The target is a DNA transporter from Actinomycetes, and the binder is a 76-residue minibinder.

Target sequence: MTRTVSLFAGVTPRNPGEEVLAEEVGEVLGRAGYTVRHGGYNGMMEAAARGAARYGVSVIAVTLAGRPDWGPFNPYATRQVFAETMGARLHAYLDDADLVVAMGGGVGTLHEVTAALYYATTIRPVPIRMLGPTASRLEEFLRAELWLQQTPTRPLDFLRSLPDAQALADDLAGGAR
Starting binder sequence: SLIVIEFSPAIRRAYIEYREEGKVPEVEPSDESFELAREALRAGDKPLAAFYLFNAQSPDPRQQEEIEELLRALDR

Everything below, structures and outcomes alike, comes from a structure prediction model; none of it has been measured in an experiment.

Does combining S1V, D45E and P47R in the binder tend to improve or spoil binding to the target?

Prediction: It tends to spoil it badly, so the starting design remains the incumbent, the best design so far. In the incumbent, S1 only grazes target residues F82, A83 and E84, while D45, in a loop, and P47, at the start of helix 3, lie against target P72. D45 also touches F73. The model finds no reliable placement for the new design. One possible reason is that P47R puts a long, charged side chain where a compact one met a proline.

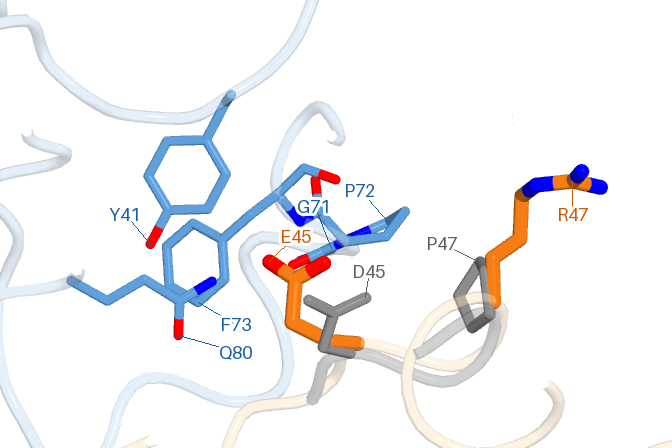
Binder mutations D45E and P47R laid onto the incumbent's pose, near target residues P72 and F73, with old side chains in gray, new ones in orange and the target in blue. These views use one predicted model apiece and draw its polar contacts as dashes; the text counts only contacts that most of the models share.

How is the favorability of binding affected by I5M, Y15M and R19Q together?

Prediction: It goes down sharply, and the incumbent stays. Binder I5 sits on strand 1, pairing with target Q80 through the backbone and resting on F82. Y15 and R19, on helix 1, both pack against target P75, and R19 hydrogen-bonds to the backbone of F73. The new pose can't be trusted, so the lost contacts can't be traced one by one. Swapping Y15 for methionine does remove an aromatic ring facing a proline, which may contribute.

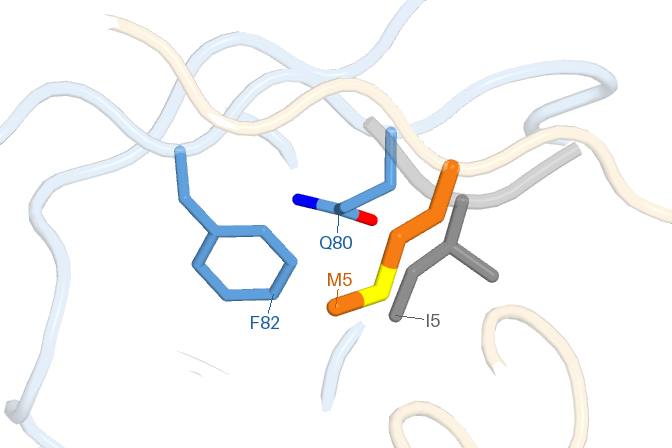
Binder mutation I5M beside target residues Q80 and F82.

How does a design carrying R12K and R19M compare with the incumbent in its affinity for the target?

Prediction: It falls far short, and the incumbent is kept. Both arginines are on binder helix 1. R12 hydrogen-bonds to the backbone of target Y76 and packs on T78; R19 does the same kind of job at F73 and P75. With the mutations, the model no longer settles on a binding pose. Methionine can't replace arginine's hydrogen bond, a likely part of the problem, though R12K may matter too.

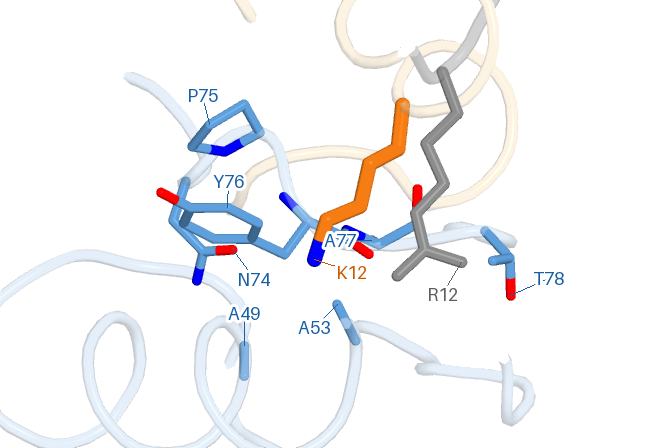
Binder mutation R12K laid onto the incumbent's pose, near target residues Y76 and T78.

Would S1K, F7L and R12E, made together, improve or spoil binding?

Prediction: They would spoil it badly, leaving the incumbent in place. F7 follows strand 1, pairs with target T78 through the backbone and covers T78 and Q80. R12 holds the backbone of Y76, while S1 has only light contact at the other end of the strand. No dependable pose emerges for the new design. R12E reverses a charge at a working contact, a plausible cause, but the three mutations can't be separated.

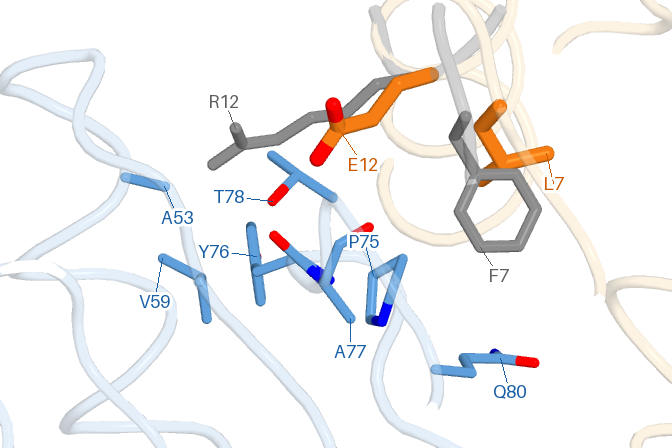
Binder mutations F7L and R12E laid onto the incumbent's pose, near target residues Y76, T78 and Q80.

What happens to the favorability of binding with R19K and D45E, two mutations that preserve charge?

Prediction: It drops sharply, and the incumbent holds. R19 reaches the backbone of target F73 and packs on P75, while D45 sits against P72 and F73. The model loses confidence in where the binder goes. Perhaps keeping the charge isn't enough when side-chain size and shape change, but the design doesn't show which mutation does the harm.

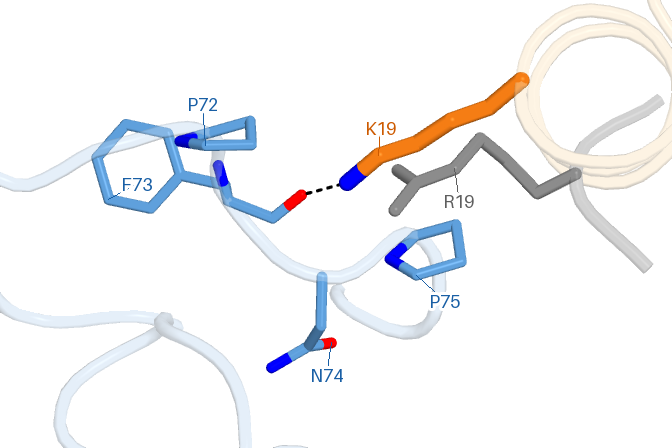
Binder mutation R19K near target residues F73 and P75.

How does the design with R42I, A43L and P47I measure up to the incumbent?

Prediction: It is far weaker, so nothing carries forward. On binder helix 2, R42 just reaches target P68 and A43 packs on F82; P47, on helix 3, meets P72. The new design has no trustworthy pose. A43L places a bulkier side chain at a close contact, so crowding is a reasonable suspicion, not a demonstrated cause.

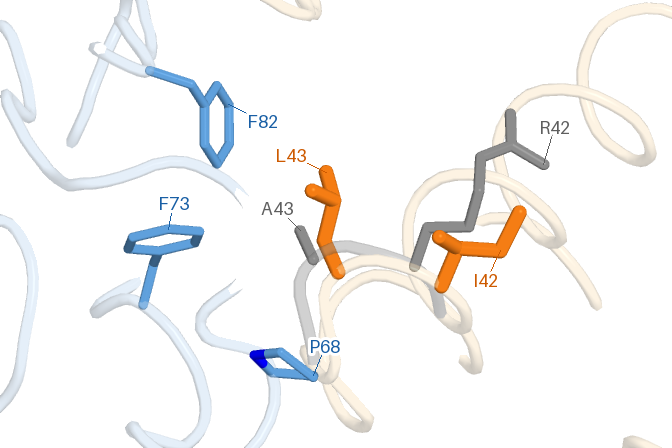
Binder mutations R42I and A43L laid onto the incumbent's pose, near target residues P68 and F82.

Do I3R, on strand 1, and F54L, on helix 3, improve or spoil binding?

Prediction: They improve it, and this design becomes the new incumbent. Residue 3 keeps its backbone pairing with target F82 and still packs on that residue as arginine. Residue 54 has no lasting target contact before or after. The listed contacts therefore don't explain the gain, and it can't be assigned to either mutation.

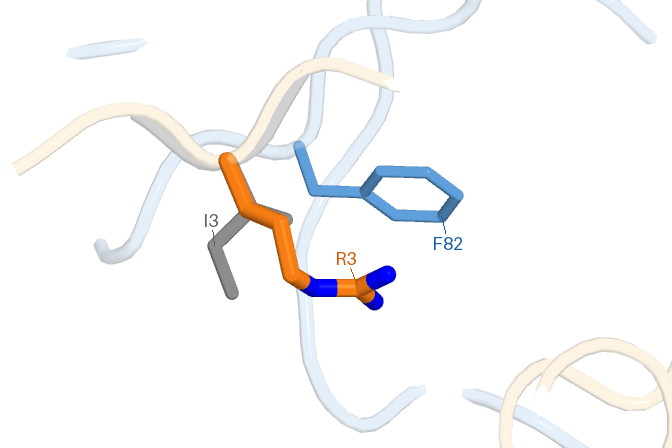
Binder mutation I3R beside target residue F82.

How is binding affected when L2V, I5Y and R12N are added to that incumbent?

Prediction: It becomes much less favorable, and the incumbent stays. L2 fills a greasy spot against target V81 and A83, I5 pairs with Q80 and packs on F82, and R12 rests on T78. The altered binder has no convincing pose. Valine is smaller than leucine and tyrosine much larger than isoleucine, so a poorer fit along the strand is one possible explanation.

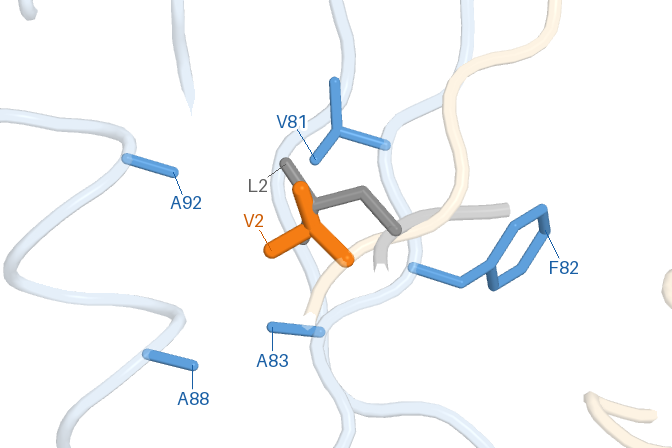
Binder mutation L2V near target residues V81, A83 and A92.

How does a design with F7I, R19Y and P59V compare with the incumbent?

Prediction: It is far stronger, and it takes over as the incumbent. I7 keeps the backbone pairing with target T78 and now packs on A77, T78, R79 and Q80. Y19 gives up arginine's bond to the F73 backbone but hydrogen-bonds to E46 and packs on E46, N74 and P75. The binder also shifts: R3 gains a salt bridge with E84, and Y15 a hydrogen bond to the F73 backbone. P59V touches nothing on the target. A tyrosine ring suits a proline-lined surface, which may help, but the mutations came together.

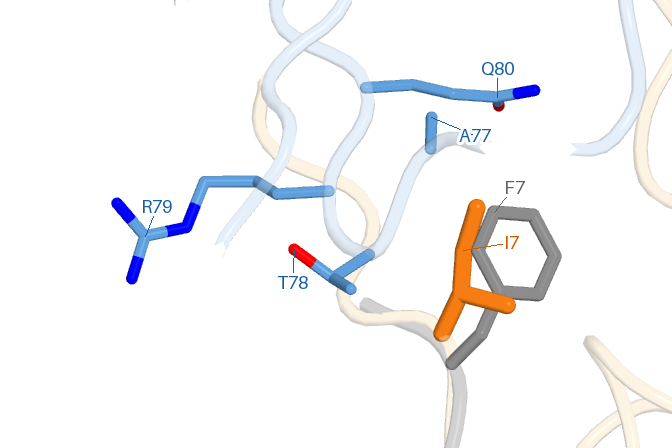
Binder mutation F7I near target residues A77, T78, R79 and Q80.

Do R12L, Y15F and V27T improve or spoil binding from here?

Prediction: They spoil it badly, and the incumbent remains. R12 and Y15 hydrogen-bond to the backbones of target Y76 and F73, respectively; V27 only brushes P68. The model gives no firm pose. Neither leucine nor phenylalanine can make those side-chain hydrogen bonds, a likely handicap, with V27T's share unknown.

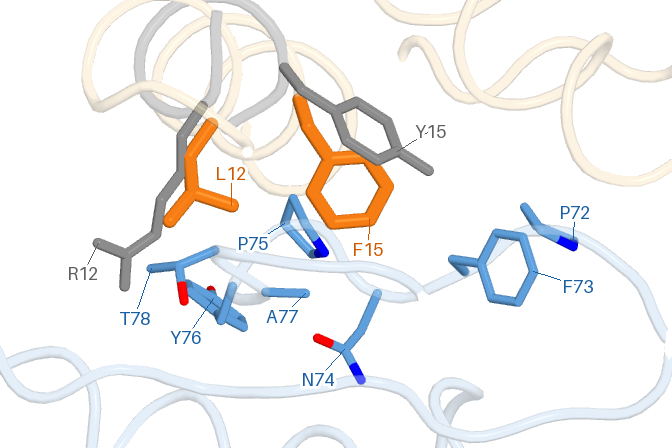
Binder mutations R12L and Y15F laid onto the incumbent's pose, near target residues F73, P75, Y76 and T78.

What do L2I, E6H and Y15R do to the favorability of binding?

Prediction: It goes down, though the binder still has a readable pose; the incumbent stays. I2 keeps V81 and A83 but loses target A92. H6 loses the salt bridge with R79, and R15 keeps P75 without the bond to the F73 backbone. New contacts at S1 and I5 don't make up the difference. Losing E6's negative charge opposite R79 is a probable contributor.

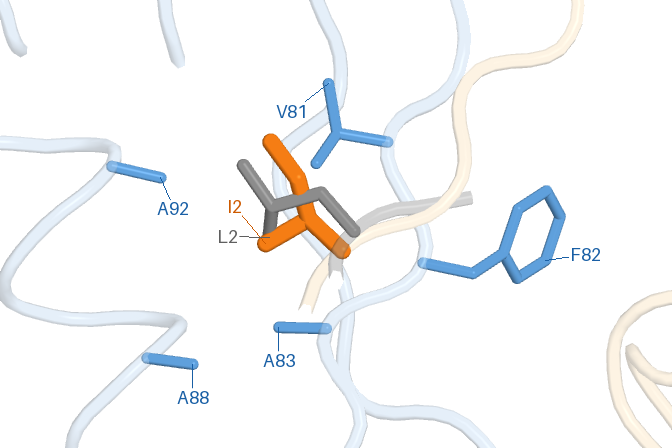
Binder mutation L2I near target residues V81, A83 and A92.

How does the variant with Y19K, P29I and L54Y compare with the incumbent?

Prediction: It falls far behind, and the incumbent is retained. Y19 bonds to target E46 and packs on E46, N74 and P75; P29, in a loop, packs on P68; L54 hydrogen-bonds to Q80 through its own backbone. The model can't place the new design confidently. Lysine lacks the aromatic ring that tyrosine lays against P75, which may be part of the loss.

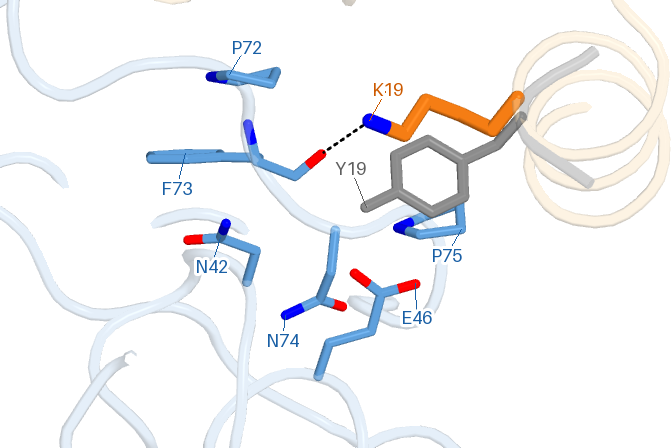
Binder mutation Y19K near target residues E46, N74 and P75.

Would E6T, Y15Q and L54S help or hurt?

Prediction: They would hurt badly, so the incumbent stands. E6 forms a salt bridge with target R79, Y15 bonds to the F73 backbone and packs on P75, and L54 contributes its backbone contact to Q80. The pose is no longer reliable. Threonine has no charge to offer R79, a sensible partial explanation.

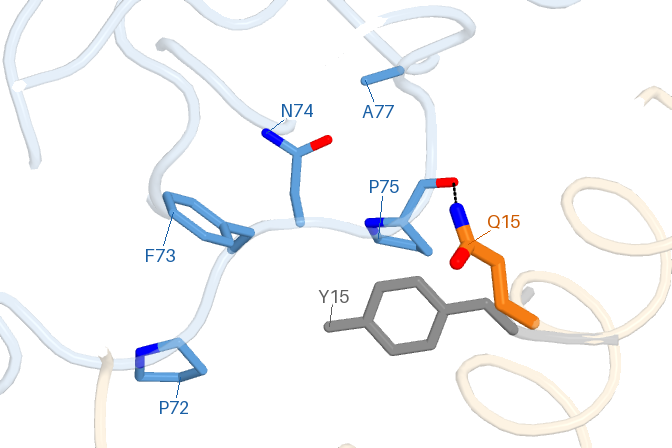
Binder mutation Y15Q near target residues F73 and P75.

How is binding affected by Y15H and Q57L?

Prediction: It is essentially unaffected, and the incumbent is kept. H15 still packs on target P75 but loses the hydrogen bond to the F73 backbone. At position 57, in a loop, leucine trades R67 and P68 for F82. Small gains at S1, V4 and P29 accompany losses at I7 and Y19, so the changes may simply balance.

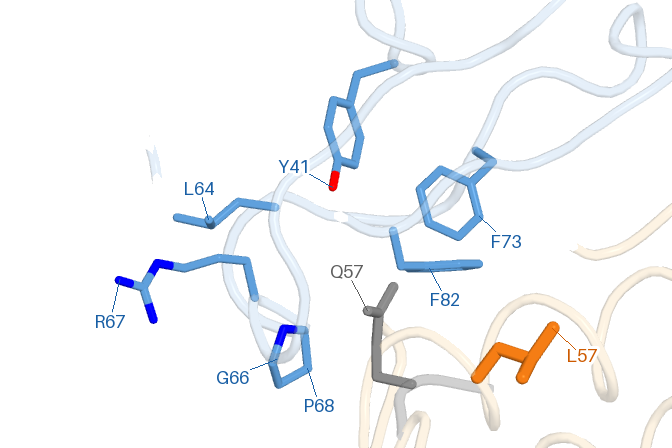
Binder mutation Q57L near target residues R67, P68 and F82.

How does a design with Y15H and P25M compare with the incumbent?

Prediction: It matches it closely, so the incumbent doesn't change. H15 again keeps P75 and drops the bond to the F73 backbone, while residue 25 has no steady target contact either way. Histidine is also aromatic, which may be why it is tolerated here.

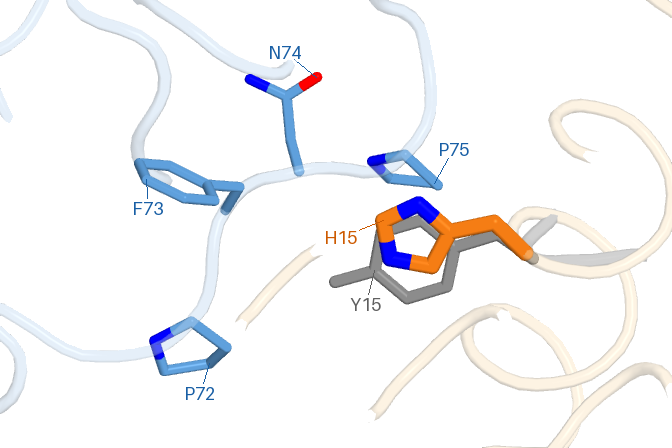
Binder mutation Y15H near target residues F73 and P75.

Do R3K, P29M and L54Y improve or spoil binding?

Prediction: They spoil it badly, and the incumbent stays. K3 keeps the backbone pairing with target F82 but not the salt bridge with E84, even though lysine is also positively charged. M29 loses P68, Y54 loses Q80, and the binder shifts, costing I7 most of its packing. These combined losses plausibly outweigh new contacts at S1 and I5.

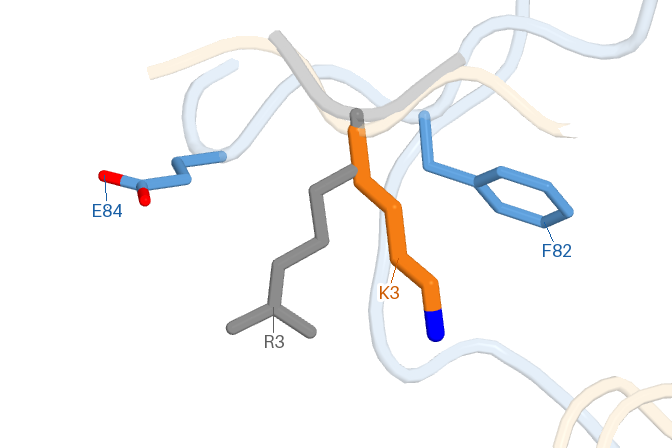
Binder mutation R3K near target residues F82 and E84.

What do S1N, E20I and N55L do to the favorability of binding?

Prediction: It falls sharply, and the incumbent is unchanged. N1 makes the same light contacts as S1. I20 loses the hydrogen bond to target Y76, and L55 still packs on P72 but no longer bonds to the F73 backbone. Y15 loses its bond there too. Isoleucine and leucine side chains can't hydrogen-bond, which probably explains part of the drop.

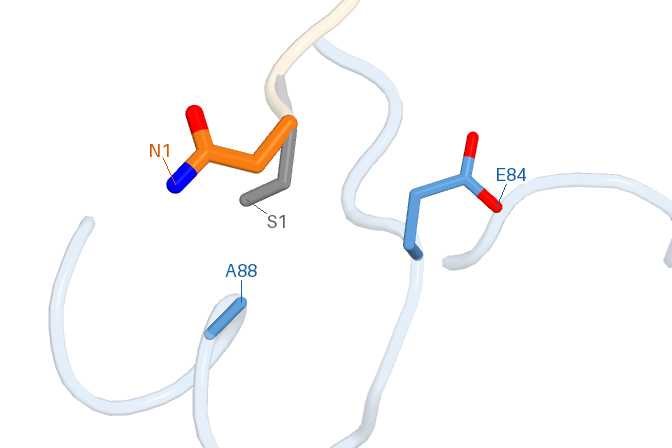
Binder mutation S1N near target residues E84 and A88.

The best design overall is therefore the one carrying I3R, F54L, F7I, R19Y and P59V, predicted to bind far better than the starting design.

Final binder sequence: SLRVIEISPAIRRAYIEYYEEGKVPEVEPSDESFELAREALRAGDKPLAAFYLLNAQSVDPRQQEEIEELLRALDR

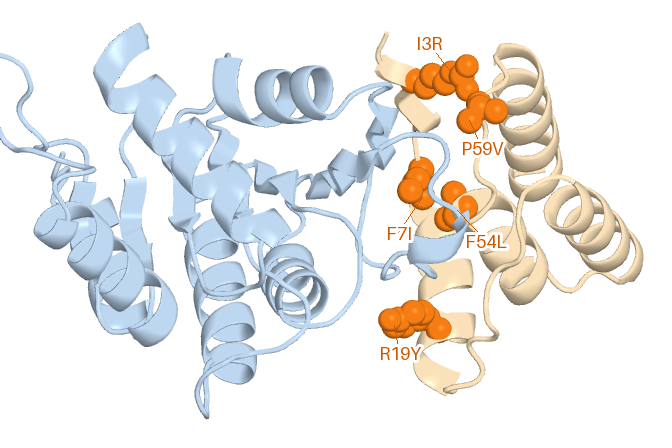
The whole final complex, with the target in pale blue, the binder in pale orange and the side chains that differ from the start as orange spheres.

What does this target want from a binder? The predictions favor a strand that pairs with the target's own edge from T78 to F82. Along it, position 2 wants a greasy side chain, with leucine the best seen, against V81, A83 and A92. Position 3 suits arginine near E84, position 6 a negative charge facing R79, and position 7 isoleucine.

Helix 1 covers the stretch from F73 to Y76. Position 12 favors arginine; every replacement tried fails, though always alongside other mutations. Position 15 favors an aromatic ring that can also be polar: tyrosine and histidine do about equally well, while designs with methionine, phenylalanine, arginine or glutamine there do worse. Position 19 favors tyrosine, which reaches E46, N74 and P75. Position 20 favors glutamate, for Y76, and position 55 asparagine, for the F73 backbone.

The predictions advise against removing charge at position 6 or hydrogen-bonding ability at positions 12, 20 and 55. They also urge caution at positions 45 and 47, where every change tried sits in a failing design. Most mutations were tested in groups, so these are leanings, not proven rules for single residues.